# Side-chain swaps in a minibinder against a Lysobacter DUF4442 domain-containing protein

Target sequence: MRSWHERLLGDLSGSLRRLAFLPEAWRYRIVSTALGRQSRYFRTHRLRIVHIAPGRISIGAANHRSLRNRAGALHAMAASVAGEYAAALVVAQHLPRGARLLVKSVHADFRAPLRGDVQAQACIDPEQIGAACAGAGGRLRVAMKVIDATGKAPVRGHVDVVWSSPSSTQDTGP

Starting binder sequence: MKEDLDIRERGDSVIALYRAYDEDGEPIFAMFITFRGEDIKLSPEYYTDPSDLAYPEFYKAFDLAAEAYQALLERRRRS

This is the structural model for those sequences.
Amino acid sequence: MRSWHERLLGDLSGSLRRLAFLPEAWRYRIVSTALGRQSRYFRTHRLRIVHIAPGRISIGAANHRSLRNRAGALHAMAASVAGEYAAALVVAQHLPRGARLLVKSVHADFRAPLRGDVQAQACIDPEQIGAACAGAGGRLRVAMKVIDATGKAPVRGHVDVVWSSPSSTQDTGP
Amino acid sequence: MKEDLDIRERGDSVIALYRAYDEDGEPIFAMFITFRGEDIKLSPEYYTDPSDLAYPEFYKAFDLAAEAYQALLERRRRS
């Protein structure tokens, strides 16, 4: 069984290039559907890609009743998962074909309840990825936040992402 | 799948550690949860494929820790 990160992110940059002829909304819908087919985790949390840019990815999470806490807000775990995917994808889009990416850990600080539907946003400096990909692999602490329907970001944190170079076969042996 | 949930009160906080293991006793997932005031901190760590971790089991762990925190707040209000 492969890592969900491995299954979803093995050729994200290639997939985005192949879909570049489509309007942005269709491109995001197609990639979101494909991720949902390969990852129950993504699909169960009803996540959708909202925006893809070299330094920023936004993942939408609807305040669906199956994901609400008792107060009617999106459950903290669902918001954390949205942030995790935003961070994984913002890195993965810069990795070469065949690179392996793993989310090692997540940290999310919830300072107020989330109102309505949310968008998790992860940001990086794309130049950091370029330098890291020159080696056998890399790691990066990716900042993320969750913006709710009020426009505020009551959730902030980071995601620790690690990856290995595709020019190596060390990931297939002991 | 085996689960272990350790919930502790520490001052004005509740700290919970949820851990899940496979049939062979190898770790799958761990999550630290801290409640203080209105703040909640989540720190999940992944040891293997998390594709099945969208299940209510770790949501239940969060909810149990949240209940313990509400109980702490209620005790402090009475003092």

All structures and effects described here are model predictions that have not been tested by experiment.

## Strand 4 and nearby loops

The first mutant, K41->H/Y46->M, had lower predicted affinity than the starting binder, which remained the template (the best design so far). Both swaps lay in binder strand 4, where K41 had packed against target H107. Binder Y46 had hydrogen-bonded to target Y41 and E84, packed against E84 and V103, and paired with the K104 backbone. The mutant could not be placed reliably on the target. Methionine lacks the tyrosine ring and hydroxyl, a plausible cause, although the histidine may have contributed.

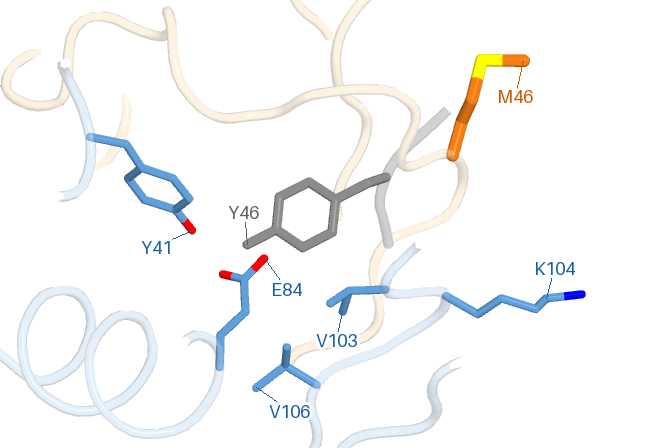
The Y46->M swap near target Y41, E84, V103, K104 and V106, with the old side chain gray, the new one orange and target residues blue. The close-ups each come from a single predicted structure, whose polar contacts are dashed; the text follows the consensus of the predictions, so the two can differ.

With E26->R/S43->A, predicted binding improved, and this mutant became the template. Binder loop position 26 made no persistent target contact with either side chain. In strand 4, S43 had hydrogen-bonded to target H107, whereas alanine only grazed V106 and H107, and binder D49 gained packing against target W4. The serine's hydrogen bond was evidently dispensable, but neither swap could be credited alone.

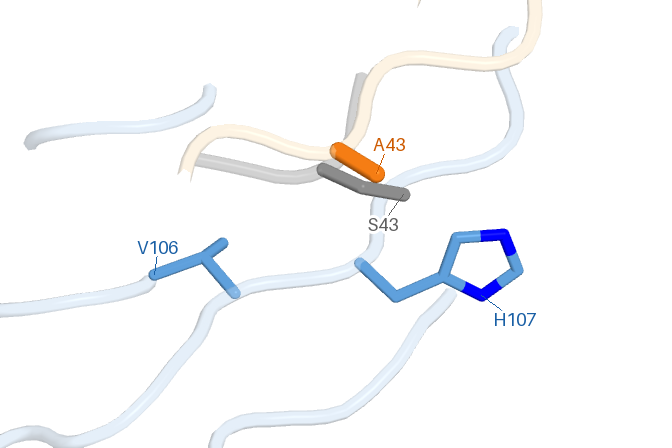
The S43->A swap beside target V106 and H107.

Predicted affinity fell sharply with D39->R, and the swap was not kept. Binder D39, in strand 4, had only brushed target F110 and R111, yet the mutant had no reliable binding position. Repulsion between the new arginine and target R111 was possible, but such slight contacts did not explain so large a loss.

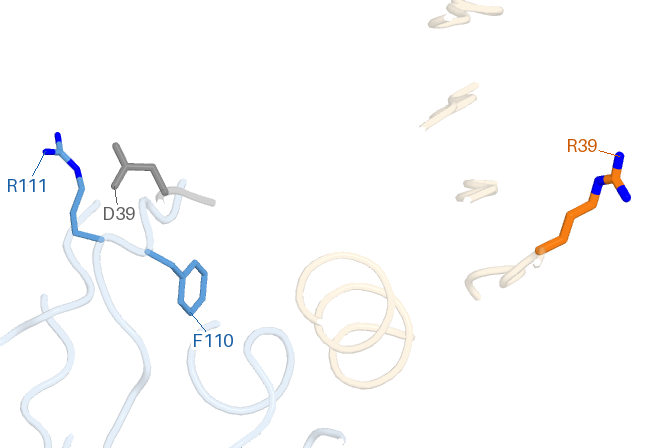
The D39->R swap near target F110 and R111, with the mutant superimposed on the template's pose.

Y46->F/D52->E reduced predicted binding and was discarded. In this template, binder Y46 hydrogen-bonded to and packed against target E84, while loop residue D52 had no lasting contact. The mutant's placement was again uncertain. Phenylalanine keeps the ring but lacks the hydroxyl, suggesting that the bond to E84 mattered, though an effect of the loop swap could not be excluded.

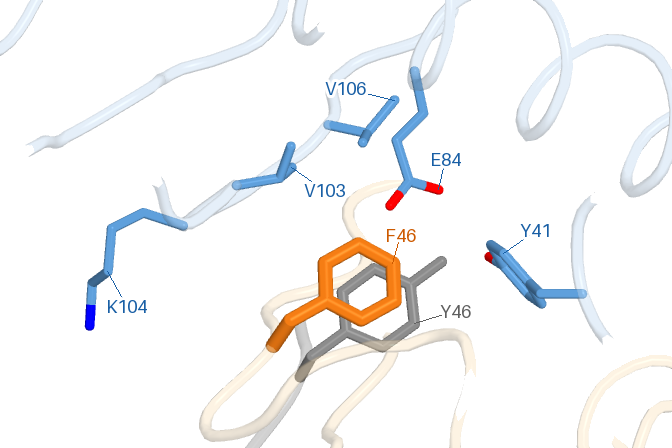
The Y46->F swap with target Y41, E84, V103, K104 and V106.

## Helix 1 and the strand pairing

The single swap F62->Y lowered predicted affinity, so the template kept its phenylalanine. Both rings, projecting from binder helix 1, packed against target H75, A76 and M77. Elsewhere, binder D49 lost a hydrogen bond to the target W4 backbone. The added hydroxyl found no hydrogen-bond partner on the target and may have been costly to bury, but the contacts offered no firm explanation.

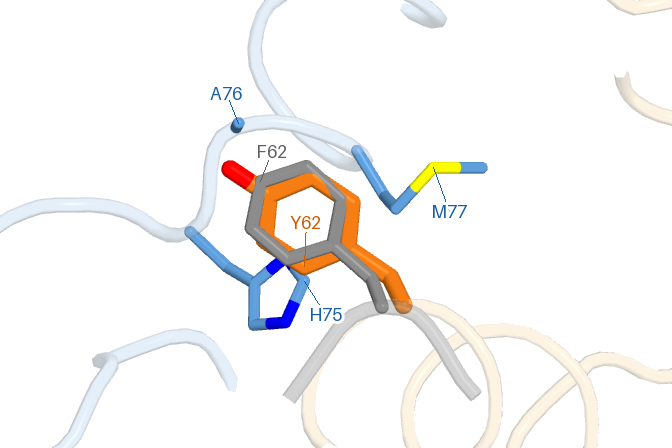
The F62->Y swap against target H75, A76 and M77.

P44->I raised predicted affinity greatly and was carried into the template. The proline in binder strand 4 had packed against target V106, whereas isoleucine formed a backbone hydrogen bond with it. Proline has no amide hydrogen and fits poorly within a β-strand, so the strand-favoring, β-branched isoleucine probably made the pairing more regular. Binder A43 now packed against target H107, Y46 regained its hydrogen bond to target Y41, and S51 packed against target S39. Binder D49 and P50 lost their packing against target W4.

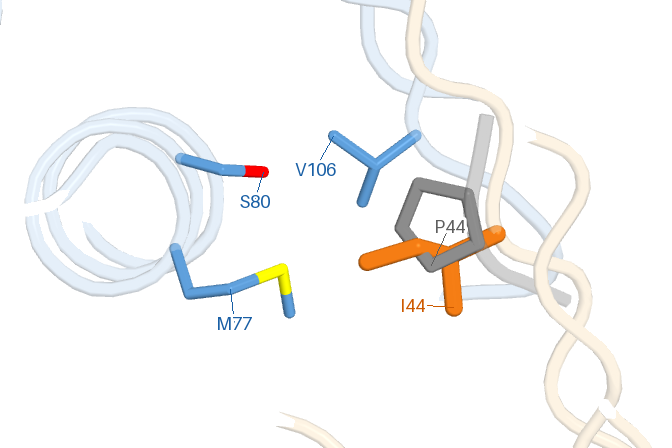
The P44->I swap near target M77, S80 and V106.

## The loop before helix 1 and its neighbors

Predicted binding was essentially unchanged by L53->Y/F58->I, and the template was retained. Binder loop residue L53 had packed against target Y41, but the tyrosine made no lasting contact. F58 had touched target Y41 and M77, while the smaller isoleucine kept only M77. Binder Y46 lost its bond to target Y41, and P50 and S51 lost packing against target Y41 and S39, respectively. This set of contacts appeared to contribute little.

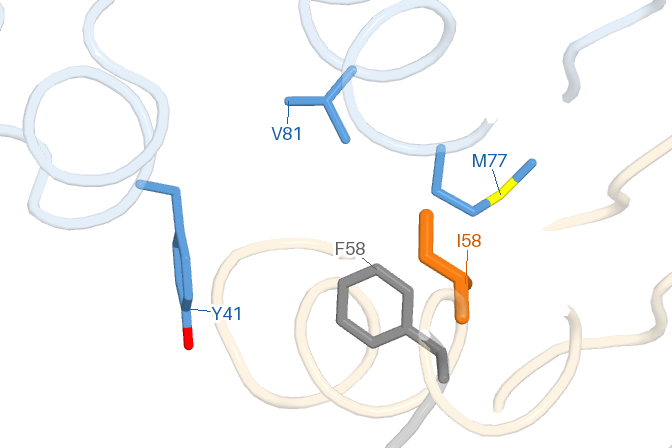
The F58->I swap near target Y41, M77 and V81.

D39->E/F62->L also left predicted affinity about level and was not adopted. The longer glutamate at binder position 39 packed against target D109, bringing like charges together. In helix 1, leucine kept the contact with target H75 but lost A76 and M77, while binder I44 gained packing against M77. An aromatic ring at position 62 therefore seemed unnecessary.

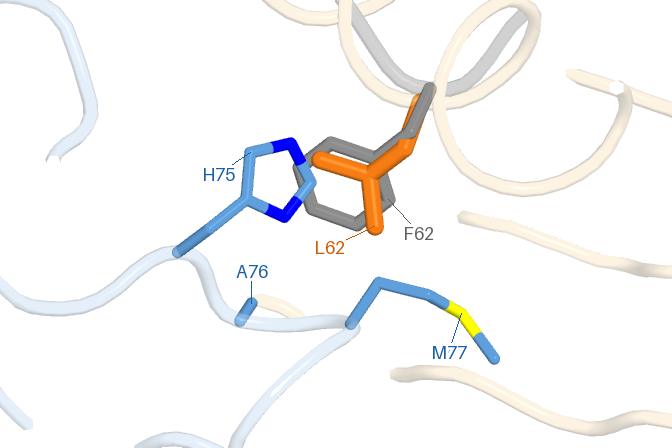
The F62->L swap beside target H75, A76 and M77.

For Y46->E/D63->S, predicted affinity fell, and the template stood. Glutamate at binder position 46 preserved the backbone bond to target K104 but lost the tyrosine's side-chain hydrogen bonds and packing, and it placed a negative charge near target E84. In helix 1, serine lost the hydrogen bond that D63 had made to target H75. Binder K41 also gave up a salt bridge with target D109, while D52 gained contacts with target R40 and Y41. Either swap could have been responsible, although the result matched the earlier replacements of Y46, none of which could be expected to hydrogen-bond to E84 as tyrosine did.

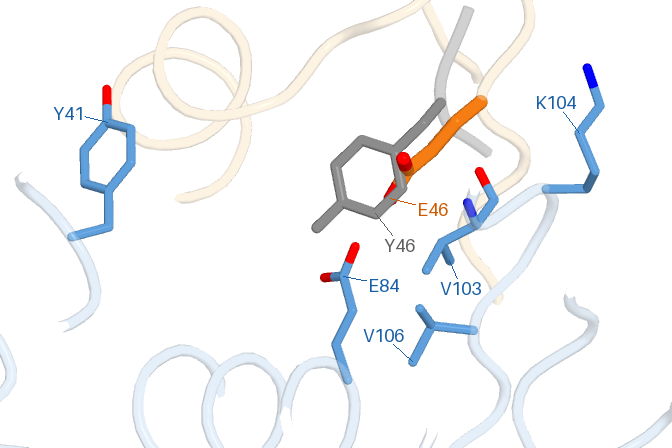
The Y46->E swap with target Y41, E84, V103, K104 and V106.

P50->F/F58->W made no appreciable difference to predicted binding and was set aside. Binder P50 had packed against target Y41, a contact that phenylalanine did not keep. Tryptophan at position 58 retained packing against target Y41 and M77 and added a hydrogen bond to Y41, and binder D49 formed a salt bridge with target R100. These gains may have been offset by the loss of the Y46 bond to target Y41 and of binder S51's contacts with target S39 and R40.

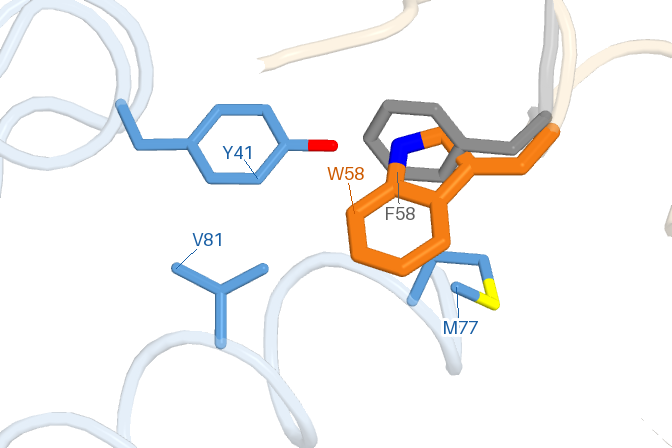
The F58->W swap near target Y41, M77 and V81.

## Strand 4 along the target's V106 to R111

A large drop in predicted affinity followed E38->L/I44->L, which was rejected. Binder loop residue E38 had grazed target F110 and R111, and its replacement made no persistent contact. The binder adopted a different pose, with L44 packed against target W26 instead of pairing with V106. Leucine has an amide hydrogen but no β-branch, so it may have supported the strand less well than isoleucine. Replacing an exposed charge at position 38 with a hydrophobic group could also have favored another placement.

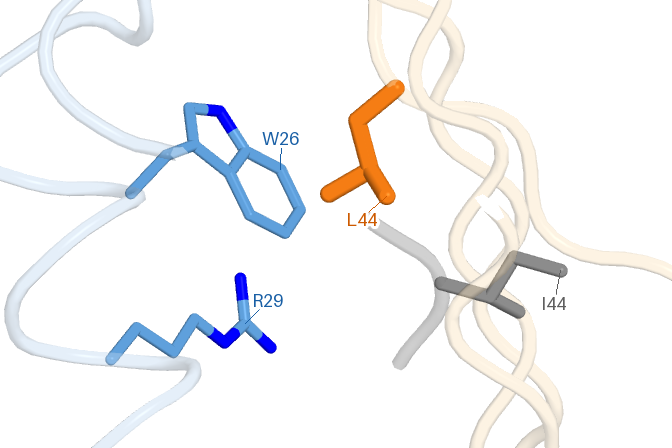
The I44->L swap near target W26 and R29, with the template binder superimposed on the mutant's pose.

Predicted binding was strongly reduced by L42->E/E45->N, and neither swap was kept. Binder L42 had packed against target M77 and F110 and paired with the A108 backbone, while E45 had only skimmed target K104 and S105. In the mutant, E42 hydrogen-bonded to target H107 and the strand slipped by one residue: binder positions 41, 43 and 45 paired with target F110, A108 and V106 in place of 40, 42 and 44. The cost of burying a charge between M77 and F110 was a likely driver, though the swaps were not tested separately.

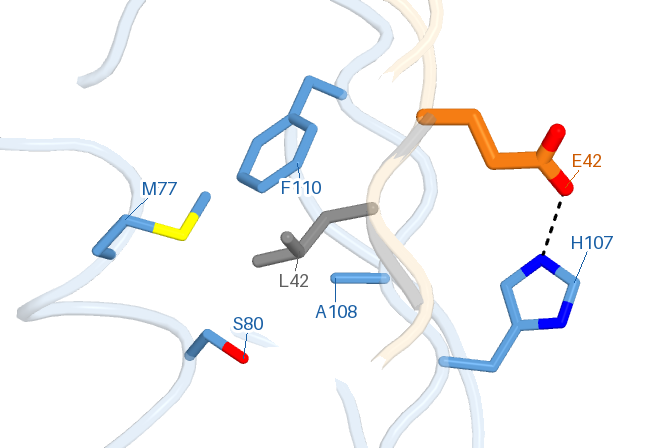
The L42->E swap with target M77, S80, H107, A108 and F110.

I40->V/F58->A left predicted affinity much as it was, and the template did not change. Valine, also β-branched, preserved binder position 40's backbone bond and packing with target F110. Alanine at position 58 lost target Y41 and scarcely reached M77, while binder S51 and Y59 lost packing against target S39 and H45. This was further evidence that position 58 needed little bulk.

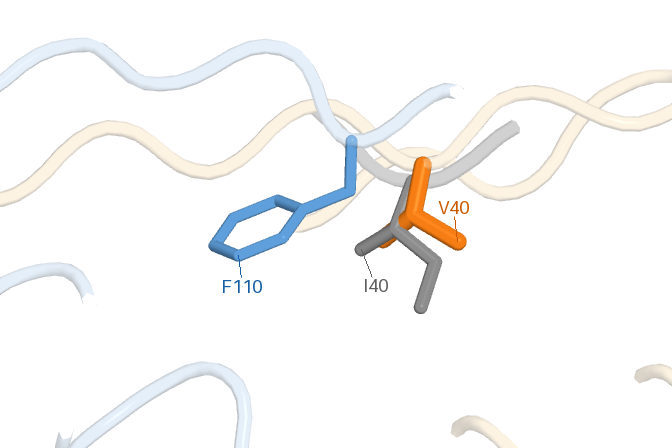
The I40->V swap beside target F110.

With L42->Q/F62->T, predicted binding again held steady, and the mutant was not taken forward. Glutamine at binder position 42 lost target M77 but kept the A108 pairing and F110 packing, and it hydrogen-bonded to target S80. Unlike glutamate, it was neutral, which may explain why the strand stayed in register. Threonine at position 62 touched only target H75, while binder I44 and E67 gained packing against target M77 and R70, respectively.

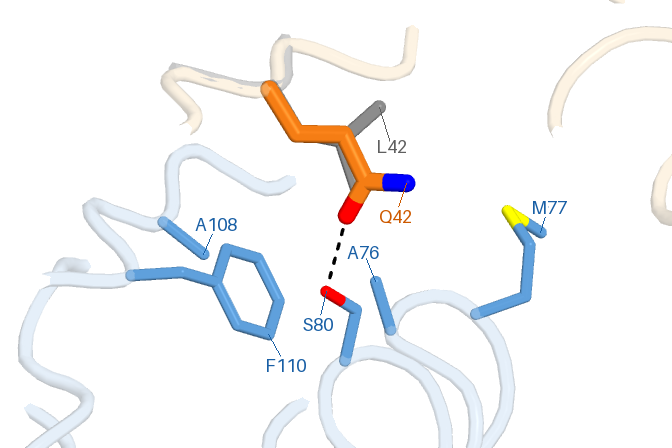
The L42->Q swap with target A76, M77, S80, A108 and F110.

L42->I alone had no clear effect on predicted affinity, so leucine stayed. Isoleucine kept the backbone bond to target A108 and the packing against M77 and F110, and it also reached A76. The site appeared to accept either hydrophobic shape.

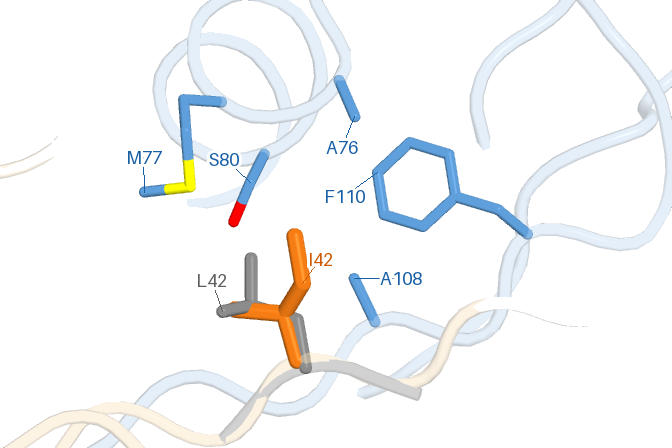
The L42->I swap with target A76, M77, S80, A108 and F110.

Predicted affinity rose with P27->L/D39->R, and both swaps were kept. Binder loop position 27 had no persistent target contact before or after. Where D39 had brushed target F110 and R111, arginine formed a salt bridge with D109 despite lying near R111. Binder K41 traded its own salt bridge with D109 for packing. Binder Y46 gained packing and L53 a backbone bond with target Y41, while F58 lost target Y41 and M77. D39->R alone had sharply lowered predicted affinity in the P44 template, so its effect seemed to depend on context. The I44 strand may have positioned the arginine better, or L27 may have helped indirectly.

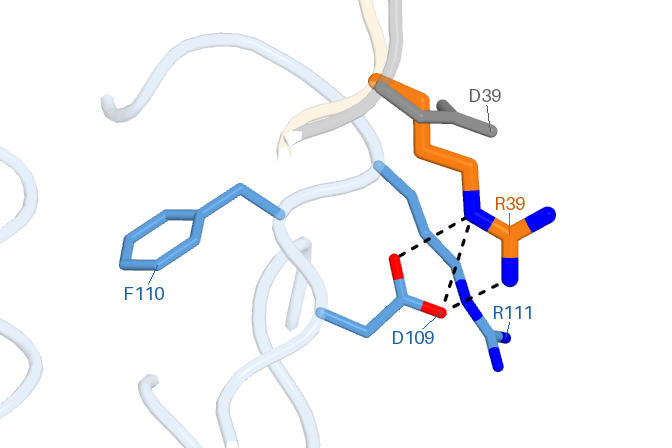
The D39->R swap near target D109, F110 and R111.

## The whole interface

This last mutant was the best design overall. It carried E26->R/P27->L/D39->R/S43->A/P44->I, had a confidently modelled interface, and far exceeded the starting binder in predicted affinity.

Final binder sequence: MKEDLDIRERGDSVIALYRAYDEDGRLIFAMFITFRGERIKLAIEYYTDPSDLAYPEFYKAFDLAAEAYQALLERRRRS

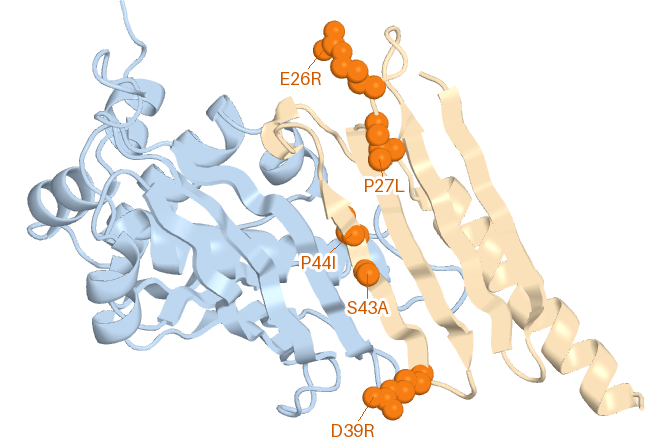
The final complex, with the target pale blue, the binder pale orange and side chains that differ from the start shown as orange spheres.

The predictions favored a binder strand held in register, with positions 40, 42 and 44 paired to target F110, A108 and V106. Isoleucine at 44 gave the clearest single gain over proline. Position 40 accepted isoleucine or valine, and 42 accepted leucine, isoleucine or neutral glutamine. Tyrosine was preferred at binder position 46, where it bonded to target E84. Alanine sufficed at 43, and arginine at 39, facing target D109, was favored only alongside I44 and L27.

In binder helix 1, Y59, F62 and D63 covered the surface around target H75, and E67 formed a salt bridge with target R70, although Y59 and E67 were never varied. Position 62 tolerated smaller residues, and loop position 58 accepted anything tried from alanine to tryptophan. The predictions argued against proline at 44 and tyrosine at 62 and, on the weaker evidence of paired swaps, against a negative charge at 42, leucine at 38 and 44 together, and any of the tested replacements for Y46.